# Mutating a nanobody against a Sporosarcina DUF4351 protein

The target is a DUF4351 domain-containing protein from Sporosarcina.

Target sequence: MTLADQWREEGLQKGIEKGKQIGKEEALAEVAANQLTERFGKLPVDIKDAIMRADSIALGLLLSNIFRYESVEDVWKYIQ

Starting nanobody, numbered sequentially along the chain: EVQLVESGGGLVQAGGSLRLSCVASGITVSDAMLAWYRQPPGNERDWVATILDEHLFYADSVKGRFTVSRDNAKNTLYLQMNSLEPEDTATYYCWDVLNNIWGQGTLVTVSS

The two are predicted to dock like this:
């Protein structure tokens, strides 16, 4: 096994793991948008866009605190 | 079908400890985003703790007293509650955040 074969195998494993993470972030974003819409109605465009850009940690904290929000604007504590 | 079943609640004196369990089926707990919530009598649900991958998040009111852990072989999420206070009295729920599935809850009563 050559060094190039090692790097190729490592790249494939990193690609598989990155794809799983992207799918998880997309699922979290969809859940966040749906639950916020259920609670507060139609989301402002800037909030919807920020949810779609957020990583899994930010979305996780956003969702963990969802029942504490007094308005949809409270999401800004967790996302940009 | 996803199901979450909480257990381990009961009556405990202030300063005591309890361990709650949330047994899952239909998901793998190591792949899930799981949270503990509690609902004090007559009040809103309040966030307690979340596990997401290797990240653990705790509400300020429970930091240092409560610990979340998993047993992947039993597909179970745990909440270890130490130094319990009467304010911790509530029904404790396990929540599968991604699927939006709640357990039925387990009652914890902390007497003074």
């Amino acid at each position: 096994m050559t060094l190039a074969d090692q790097w190729r195998e490592e790249g494939l494993q990193k690609g598989i793991e990155k794809g799983k993470q992207i799918g998880k972030e997309e699922a979290l974003a969809e859940v966040a948008a749906n639950q916020l819409t259920e609670r507060f109605g139609k989301l402002p465009v800037d909030i919807k866009d920020a949810i779609m850009r957020a990583d899994s940690i930010a979305l996780g904290l956003l969702l963990s605190n969802i029942f504490r929000y007094e308005s949809v604007e409270d999401v800004w504590k967790y996302i940009q | 079908e996803v199901q979450l079943v909480e257990s381990g609640g009961g009556l405990v004196q202030a300063g005591g400890s309890l361990r709650l369990s949330c047994v899952a089926s239909g998901i793998t707990v190591s792949d899930a985003m799981l949270a503990w919530y509690r609902q004090p009598p007559g009040n809103e649900r309040d966030w307690v703790a979340t596990i997401l991958d290797e990240h653990l998040f705790y509400a300020d009111s429970v930091k240092g007293r409560f610990t979340v852990s998993r047993d992947n072989a039993k597909n179970t999420l745990y909440l270890q509650m130490n130094s319990l206070e009467p304010e911790d009295t509530a029904t404790y729920y396990c929540w599968d955040v991604l699927n939006n599935i709640w357990g039925q809850g387990t009652l914890v009563t902390v007497s003074s």

Every structure and binding outcome here is a computed prediction, and none has been measured.

## Candidate 1

Problem: Val97, in the binder's CDR3 loop, rests against target Leu63. What comes of mutating valine 97 to alanine?

Solution: The predicted effect is positive, and this becomes the working design. Ala97 only grazes target Val31 and Gln35. Binder Met33 gains contact with target Leu28 and Leu63, while binder Trp95 leaves target Gln35. The smaller side chain may let the neighbouring hydrophobic surfaces settle together.

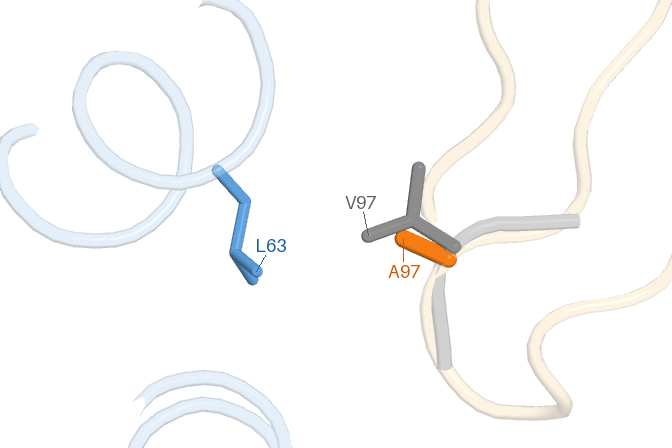
Valine 97 to alanine beside target Leu63, with the old side chain gray, the new one orange and the target blue. Dashes in these pictures mark polar contacts in a single prediction; some don't hold up in repeat predictions, and the text doesn't count them.

## Candidate 2

Problem: Met33, in CDR1, now touches target Leu28, Gly60 and Leu63. How does this patch respond to mutating methionine 33 to phenylalanine?

Solution: The mutation has a negative predicted effect and is dropped. Phe33 keeps target Leu28 and Gly60 but loses Leu63. With its present neighbours, the rigid ring may be unable to follow the surface as flexible methionine does.

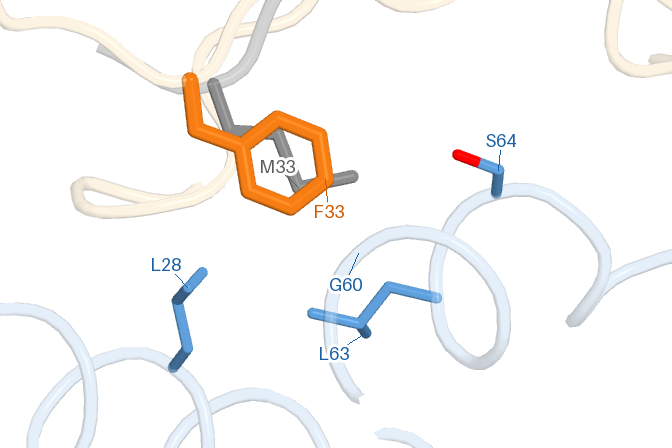
Methionine 33 to phenylalanine, with target Leu28, Gly60, Leu63 and Ser64.

## Candidate 3

Problem: Phe57, in the binder's CDR2, lies against target Ile57 and Leu61. What happens on mutating phenylalanine 57 to tyrosine?

Solution: The working design stays, as the predicted effect is negative. Tyr57 touches the same target residues, so the contacts do not explain the decline. Possibly its hydroxyl gives up water without finding a hydrogen-bond partner.

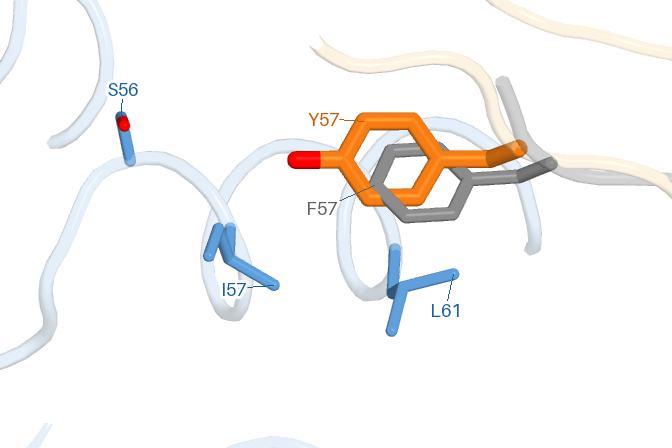
Phenylalanine 57 to tyrosine, with target Ser56, Ile57 and Leu61.

## Candidate 4

Problem: In CDR2, Leu52 meets target Leu28 and Ser56, and Phe57 meets target Ile57 and Leu61. What if leucine 52 to tryptophan accompanies phenylalanine 57 to tyrosine?

Solution: Together they have a negative predicted effect, and neither is kept. Trp52 lies against target Lys24 and Leu28, while Tyr57 retains the old ring's partners. Binder Asp31 loses a backbone hydrogen bond to target Lys24, and binder Leu98 loses target Ala27. Since the tyrosine is unfavorable alone, the tryptophan's own contribution is unclear.

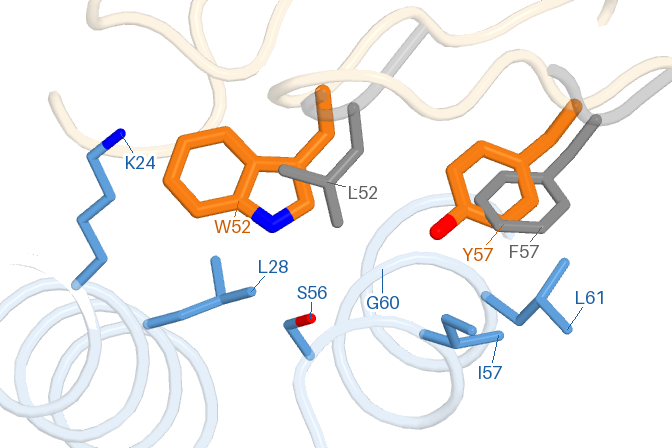
Leucine 52 to tryptophan and phenylalanine 57 to tyrosine, with target Lys24, Leu28, Ile57 and Leu61.

## Candidate 5

Problem: In CDR2, Thr50 hydrogen-bonds to target Ser64 and Leu52 touches target Leu28 and Ser56. In CDR3, Trp95 touches target Leu63. What follows from threonine 50 to lysine, leucine 52 to methionine and tryptophan 95 to leucine?

Solution: The predicted effect is strongly negative, so the set is discarded. The binder cannot be placed reliably on the target. A long, charged lysine may disrupt the short polar link, and leucine offers less surface than tryptophan, but no single cause is isolated.

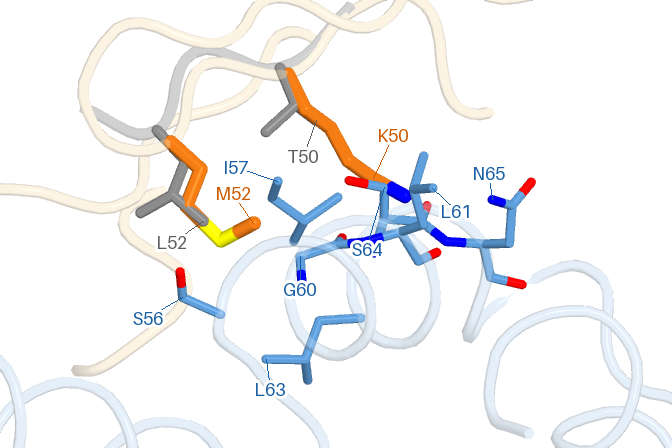
Leucine 52 to methionine and threonine 50 to lysine, overlaid on the earlier design's pose near target Ser56, Gly60, Leu61 and Ser64.

## Candidate 6

Problem: Ser30 in CDR1 has no stable target contact, Thr50 bonds to target Ser64, and Asn100 in CDR3 brushes target Gln35. How do serine 30 to isoleucine, threonine 50 to aspartate and asparagine 100 to arginine fare?

Solution: A large negative predicted effect leaves the working design unchanged. No dependable binding arrangement emerges. Burying a charge at binder position 50 could be costly here, as in candidate 5, though the accompanying mutations may also matter.

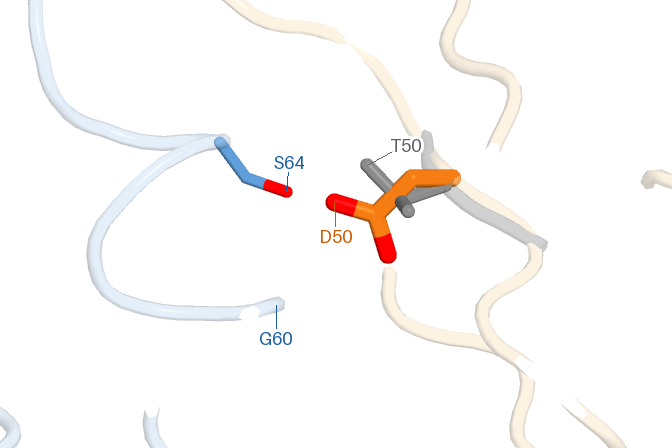
Threonine 50 to aspartate, overlaid on the earlier design's pose near target Gly60 and Ser64.

## Candidate 7

Problem: Binder Met33 touches target Leu28, Gly60 and Leu63, binder Thr50 bonds to target Ser64, and binder Leu52 meets target Leu28 and Ser56. What results from combining methionine 33 to phenylalanine, threonine 50 to serine and leucine 52 to tryptophan?

Solution: The predicted effect is strongly positive, and all three enter the working design. Phe33 holds all of methionine's partners, Ser50 preserves the hydrogen bond, and Trp52 covers target Lys24 and Leu28. Binder Asp53, Phe57 and Trp95 gain packing against target Lys24, Gly60 and Gln35, respectively. Binder Asp31 loses its backbone bond to target Lys24, and binder Leu98 leaves target Ala27 and Leu28.

Phe33 is unfavorable alone, so the mutations appear to depend on one another. The smaller serine may make room for the rings, although it is never tested separately.

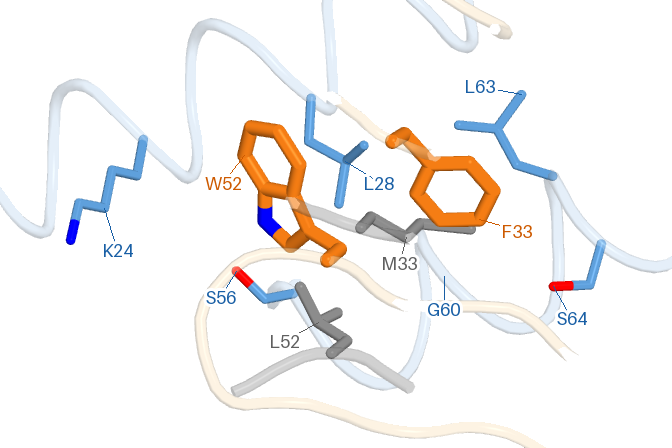
Methionine 33 to phenylalanine and leucine 52 to tryptophan, with target Lys24, Leu28, Gly60 and Leu63.

## Candidate 8

Problem: Binder Phe33 covers target Leu28, Gly60 and Leu63, and binder Phe57 covers target Ile57, Gly60 and Leu61. What do phenylalanine 33 to isoleucine and phenylalanine 57 to leucine do?

Solution: This pair is strongly negative in its predicted effect and is set aside. The binder's position becomes uncertain. Both replacements are hydrophobic, which suggests that size and shape matter too: broad rings may better cover the helix at target Gly60, which has no side chain.

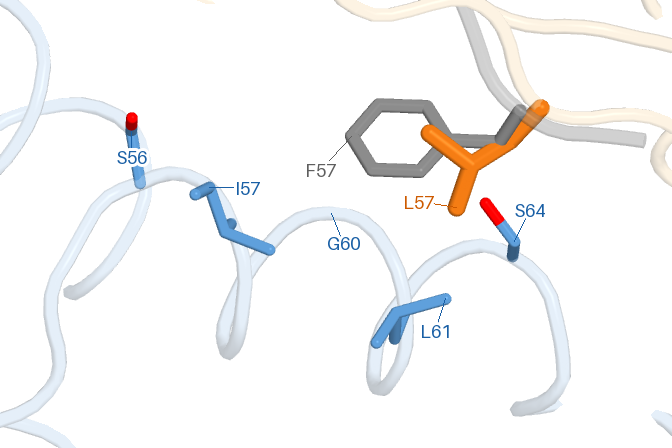
Phenylalanine 57 to leucine, with target Ser56, Ile57, Gly60 and Leu61.

## Candidate 9

Problem: Asp53, in CDR2, rests against target Lys24 and forms a salt bridge with it. What is the effect of aspartate 53 to arginine?

Solution: It is predicted to be negative, so Asp53 stays. Arg53 still touches target Lys24, but now places one positive charge beside another. Exchanging attraction for repulsion is the likely cost.

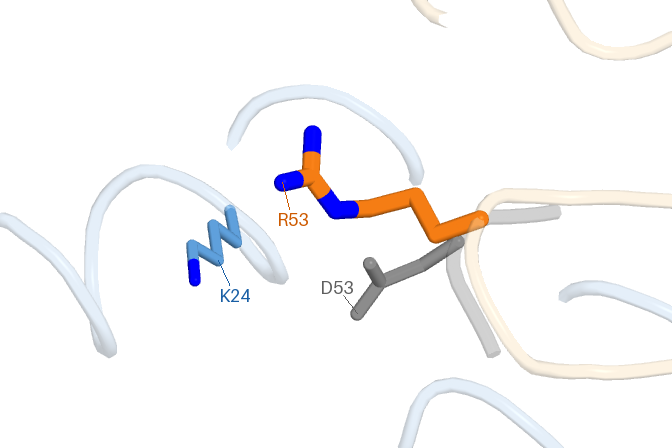
Aspartate 53 to arginine, with target Lys24.

## Candidate 10

Problem: Binder Phe57 contacts target Ile57, Gly60 and Leu61, while Leu98 in CDR3 contacts target Val31. How does the design respond to phenylalanine 57 to tyrosine with leucine 98 to glycine?

Solution: Both are carried forward, because the predicted effect is positive. Tyr57 keeps the ring's contacts and adds a hydrogen bond to the backbone of target Ser56. Gly98 only skims target Val31 and Gln35, while binder Trp52 gains target Ala27 and binder His55 gains target Ser56.

The hydroxyl now has a partner that it lacks in candidates 3 and 4. The mutations kept since then, or the loss of leucine's bulk, may allow this fit, so tyrosine cannot take sole credit.

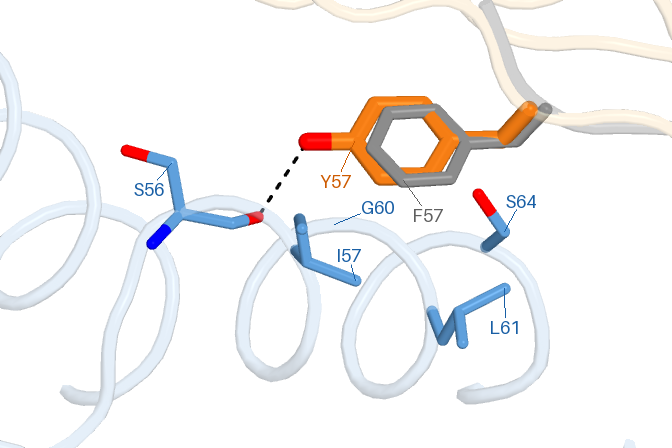
Phenylalanine 57 to tyrosine, with target Ser56, Ile57, Gly60 and Leu61.

## Candidate 11

Problem: Binder Asn100 now touches target Gln35 and hydrogen-bonds to target Glu38. What does asparagine 100 to leucine bring?

Solution: It brings a large negative predicted effect and is not kept. Leu100 lies against target Val31 and Gln35, but its side chain cannot bond to Glu38. The salt bridge from binder Asp53 to target Lys24 also disappears. Added hydrophobic contact apparently cannot repay these polar losses.

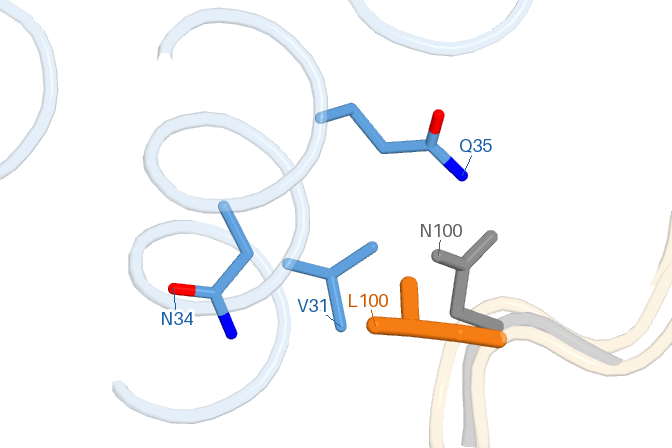
Asparagine 100 to leucine, with the old binder overlaid on the new pose near target Val31, Asn34 and Gln35.

## Candidate 12

Problem: Binder Phe33 sits on target Leu28, Gly60 and Leu63, and binder Trp52 spans target Lys24, Ala27 and Leu28. What happens with phenylalanine 33 to leucine and tryptophan 52 to leucine?

Solution: The predicted effect is strongly negative, and both rings remain. Leu33 loses target Leu28, while Leu52 touches only target Leu28 and Ser56. Binder His55 loses its packing, and Tyr57 its hydrogen bond, with target Ser56. Framework Trp47 gains contact with target Asn65 but loses its bond to target Ser64. The larger rings may therefore help position their neighbours as well as fill space.

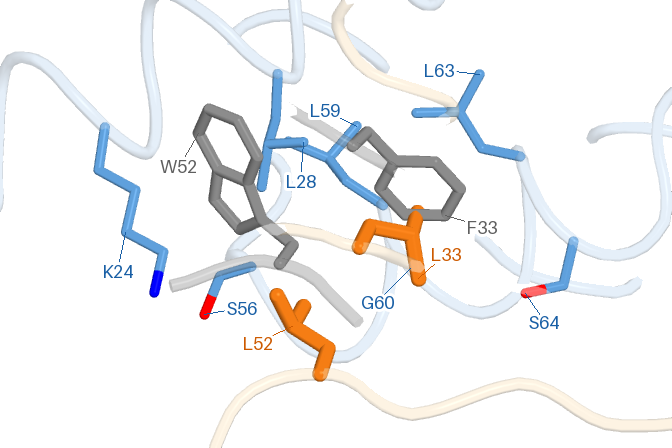
Phenylalanine 33 to leucine and tryptophan 52 to leucine, with target Lys24, Leu28, Ser56, Gly60 and Leu63.

## Candidate 13

Problem: Binder Phe33 contacts target Leu28, Gly60 and Leu63. Binder Tyr57 bonds to target Ser56 and covers Ile57, Gly60 and Leu61, while binder Gly98 grazes target Val31 and Gln35. What comes of phenylalanine 33 to valine, tyrosine 57 to arginine and glycine 98 to asparagine?

Solution: With a strongly negative predicted effect, the candidate is dropped. Its modelled placement is too uncertain to assign contacts. Removing both rings and bringing a charge to a hydrophobic patch are plausible causes, but they cannot be separated.

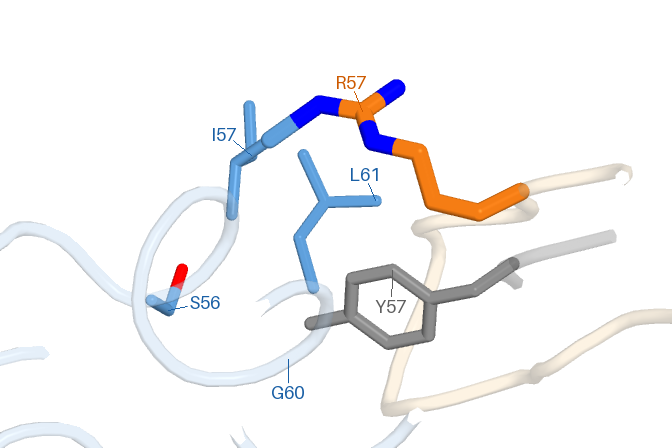
Tyrosine 57 to arginine, with target Ser56, Ile57, Gly60 and Leu61.

## Candidate 14

Problem: Binder Phe33 meets target Leu28, Gly60 and Leu63, and binder Asn100 engages target Gln35 and Glu38. How do phenylalanine 33 to leucine and asparagine 100 to serine compare?

Solution: Their predicted effect is negative, and the working design stands. Leu33 keeps target Leu28 and Leu63 but loses Gly60, and binder Trp52 loses target Ala27. Ser100 just brushes target Gln35 and seems too short to reach Glu38. Either mutation could contribute.

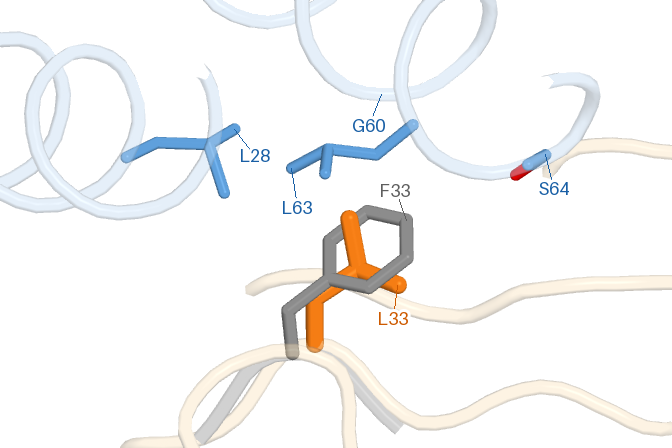
Phenylalanine 33 to leucine, with target Leu28, Gly60, Leu63 and Ser64.

## Candidate 15

Problem: Binder Phe33 and Tyr57 cover the hydrophobic surface around target Gly60, with the tyrosine bonded to target Ser56. Binder Trp95 now leans on target Phe67. What follows from phenylalanine 33 to methionine, tyrosine 57 to glycine and tryptophan 95 to phenylalanine?

Solution: None is adopted, since the predicted effect is large and negative. No trustworthy arrangement of the complex is found. Glycine removes both the ring and the hydroxyl at binder position 57, and the combined loss of aromatic surface probably leaves too little to seat the binder.

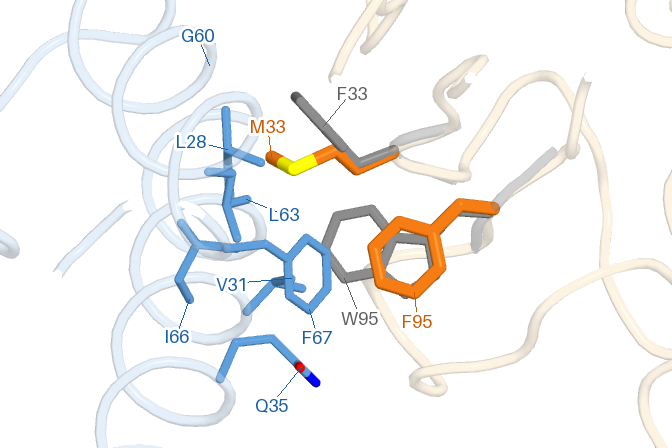
Phenylalanine 33 to methionine and tryptophan 95 to phenylalanine, overlaid on the earlier design's pose near target Leu28, Gly60, Leu63 and Phe67.

## Candidate 16

Problem: Binder Phe33 touches target Leu28, Gly60 and Leu63, and binder Asp53 pairs with target Lys24. What results from phenylalanine 33 to leucine with aspartate 53 to glycine?

Solution: A strongly negative predicted effect rules out the pair. Leu33 again misses target Gly60, Gly53 makes no lasting contact, and binder His55 leaves target Ser56. The decline exceeds that of candidate 14, which shares Leu33, suggesting a cost from losing the salt bridge or loosening the loop.

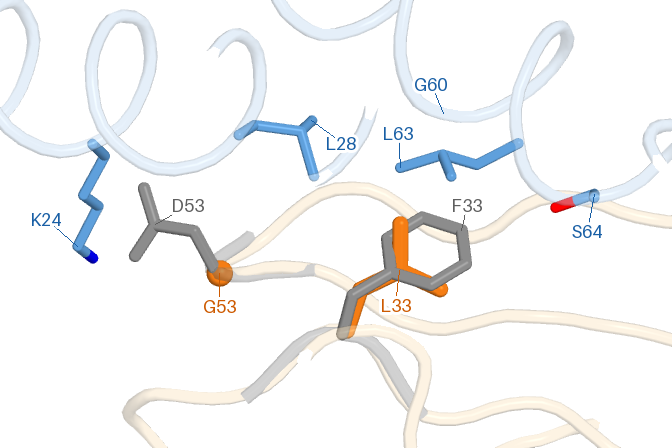
Phenylalanine 33 to leucine and aspartate 53 to glycine, with target Lys24, Leu28, Gly60 and Leu63.

## Candidate 17

Problem: The ring of binder Phe33 lies across target Leu28, Gly60 and Leu63. What does phenylalanine 33 to tyrosine change?

Solution: The predicted effect is negative, so phenylalanine stays. Tyr33 keeps those contacts and adds hydrogen bonds to the backbones of target Gly60 and Ser64 and to the Ser64 side chain. The contacts alone do not explain the outcome. Burying the hydroxyl may cost more than its bonds return.

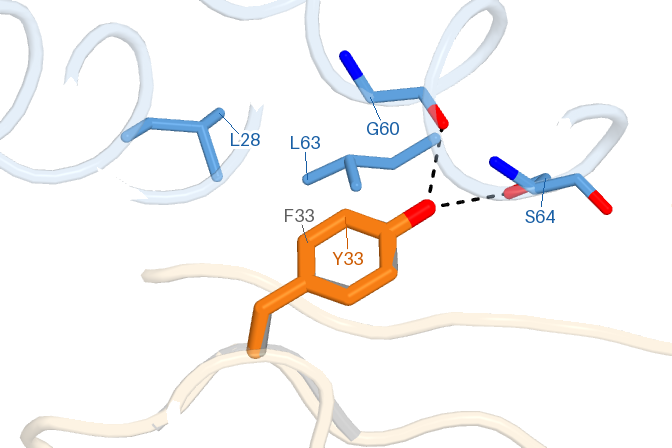
Phenylalanine 33 to tyrosine, with target Leu28, Gly60, Leu63 and Ser64.

## What the target wants

The best design overall is candidate 10, whose predicted binding is far better than that of the starting nanobody. It carries the new residues Phe33, Ser50, Trp52, Tyr57, Ala97 and Gly98.

Final sequence: EVQLVESGGGLVQAGGSLRLSCVASGITVSDAFLAWYRQPPGNERDWVASIWDEHLYYADSVKGRFTVSRDNAKNTLYLQMNSLEPEDTATYYCWDAGNNIWGQGTLVTVSS

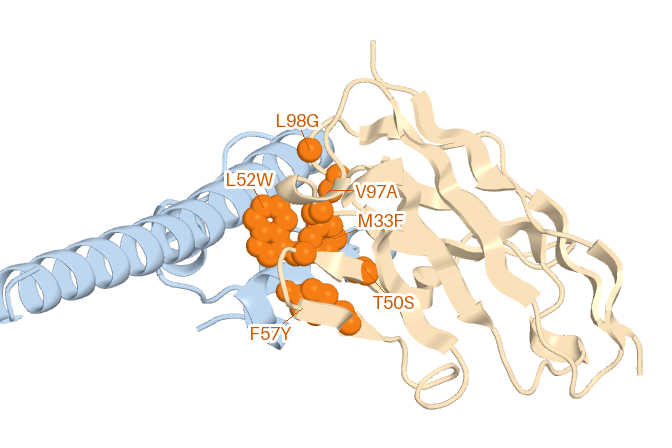
The whole final complex, with the target pale blue, the binder pale orange and side chains that differ from the start as orange spheres.

The predictions favor aromatic side chains over the target's hydrophobic helical surface. Binder Phe33 covers target Leu28, Gly60 and Leu63, and binder Trp52 covers target Lys24, Ala27 and Leu28. Binder Tyr57 lies on target Ile57, Gly60 and Leu61, and appears in an improved design only when its hydroxyl reaches target Ser56. These rings are favored in combination with small residues at binder positions 50, 97 and 98. Binder Trp95 and framework Tyr37 and Trp102 also gather around target Phe67, though their individual value is untested.

Around this core, the predictions favor matched polar partners: a small hydroxyl at binder position 50 for target Ser64, an acid at 53 for target Lys24, and an amide at 100 for target Glu38. They disfavor a positive charge at 53, leucine at 100 and tyrosine at 33. On the less direct evidence of combined mutations, they also disfavor charge at 50 and shrinking or removing the core's rings.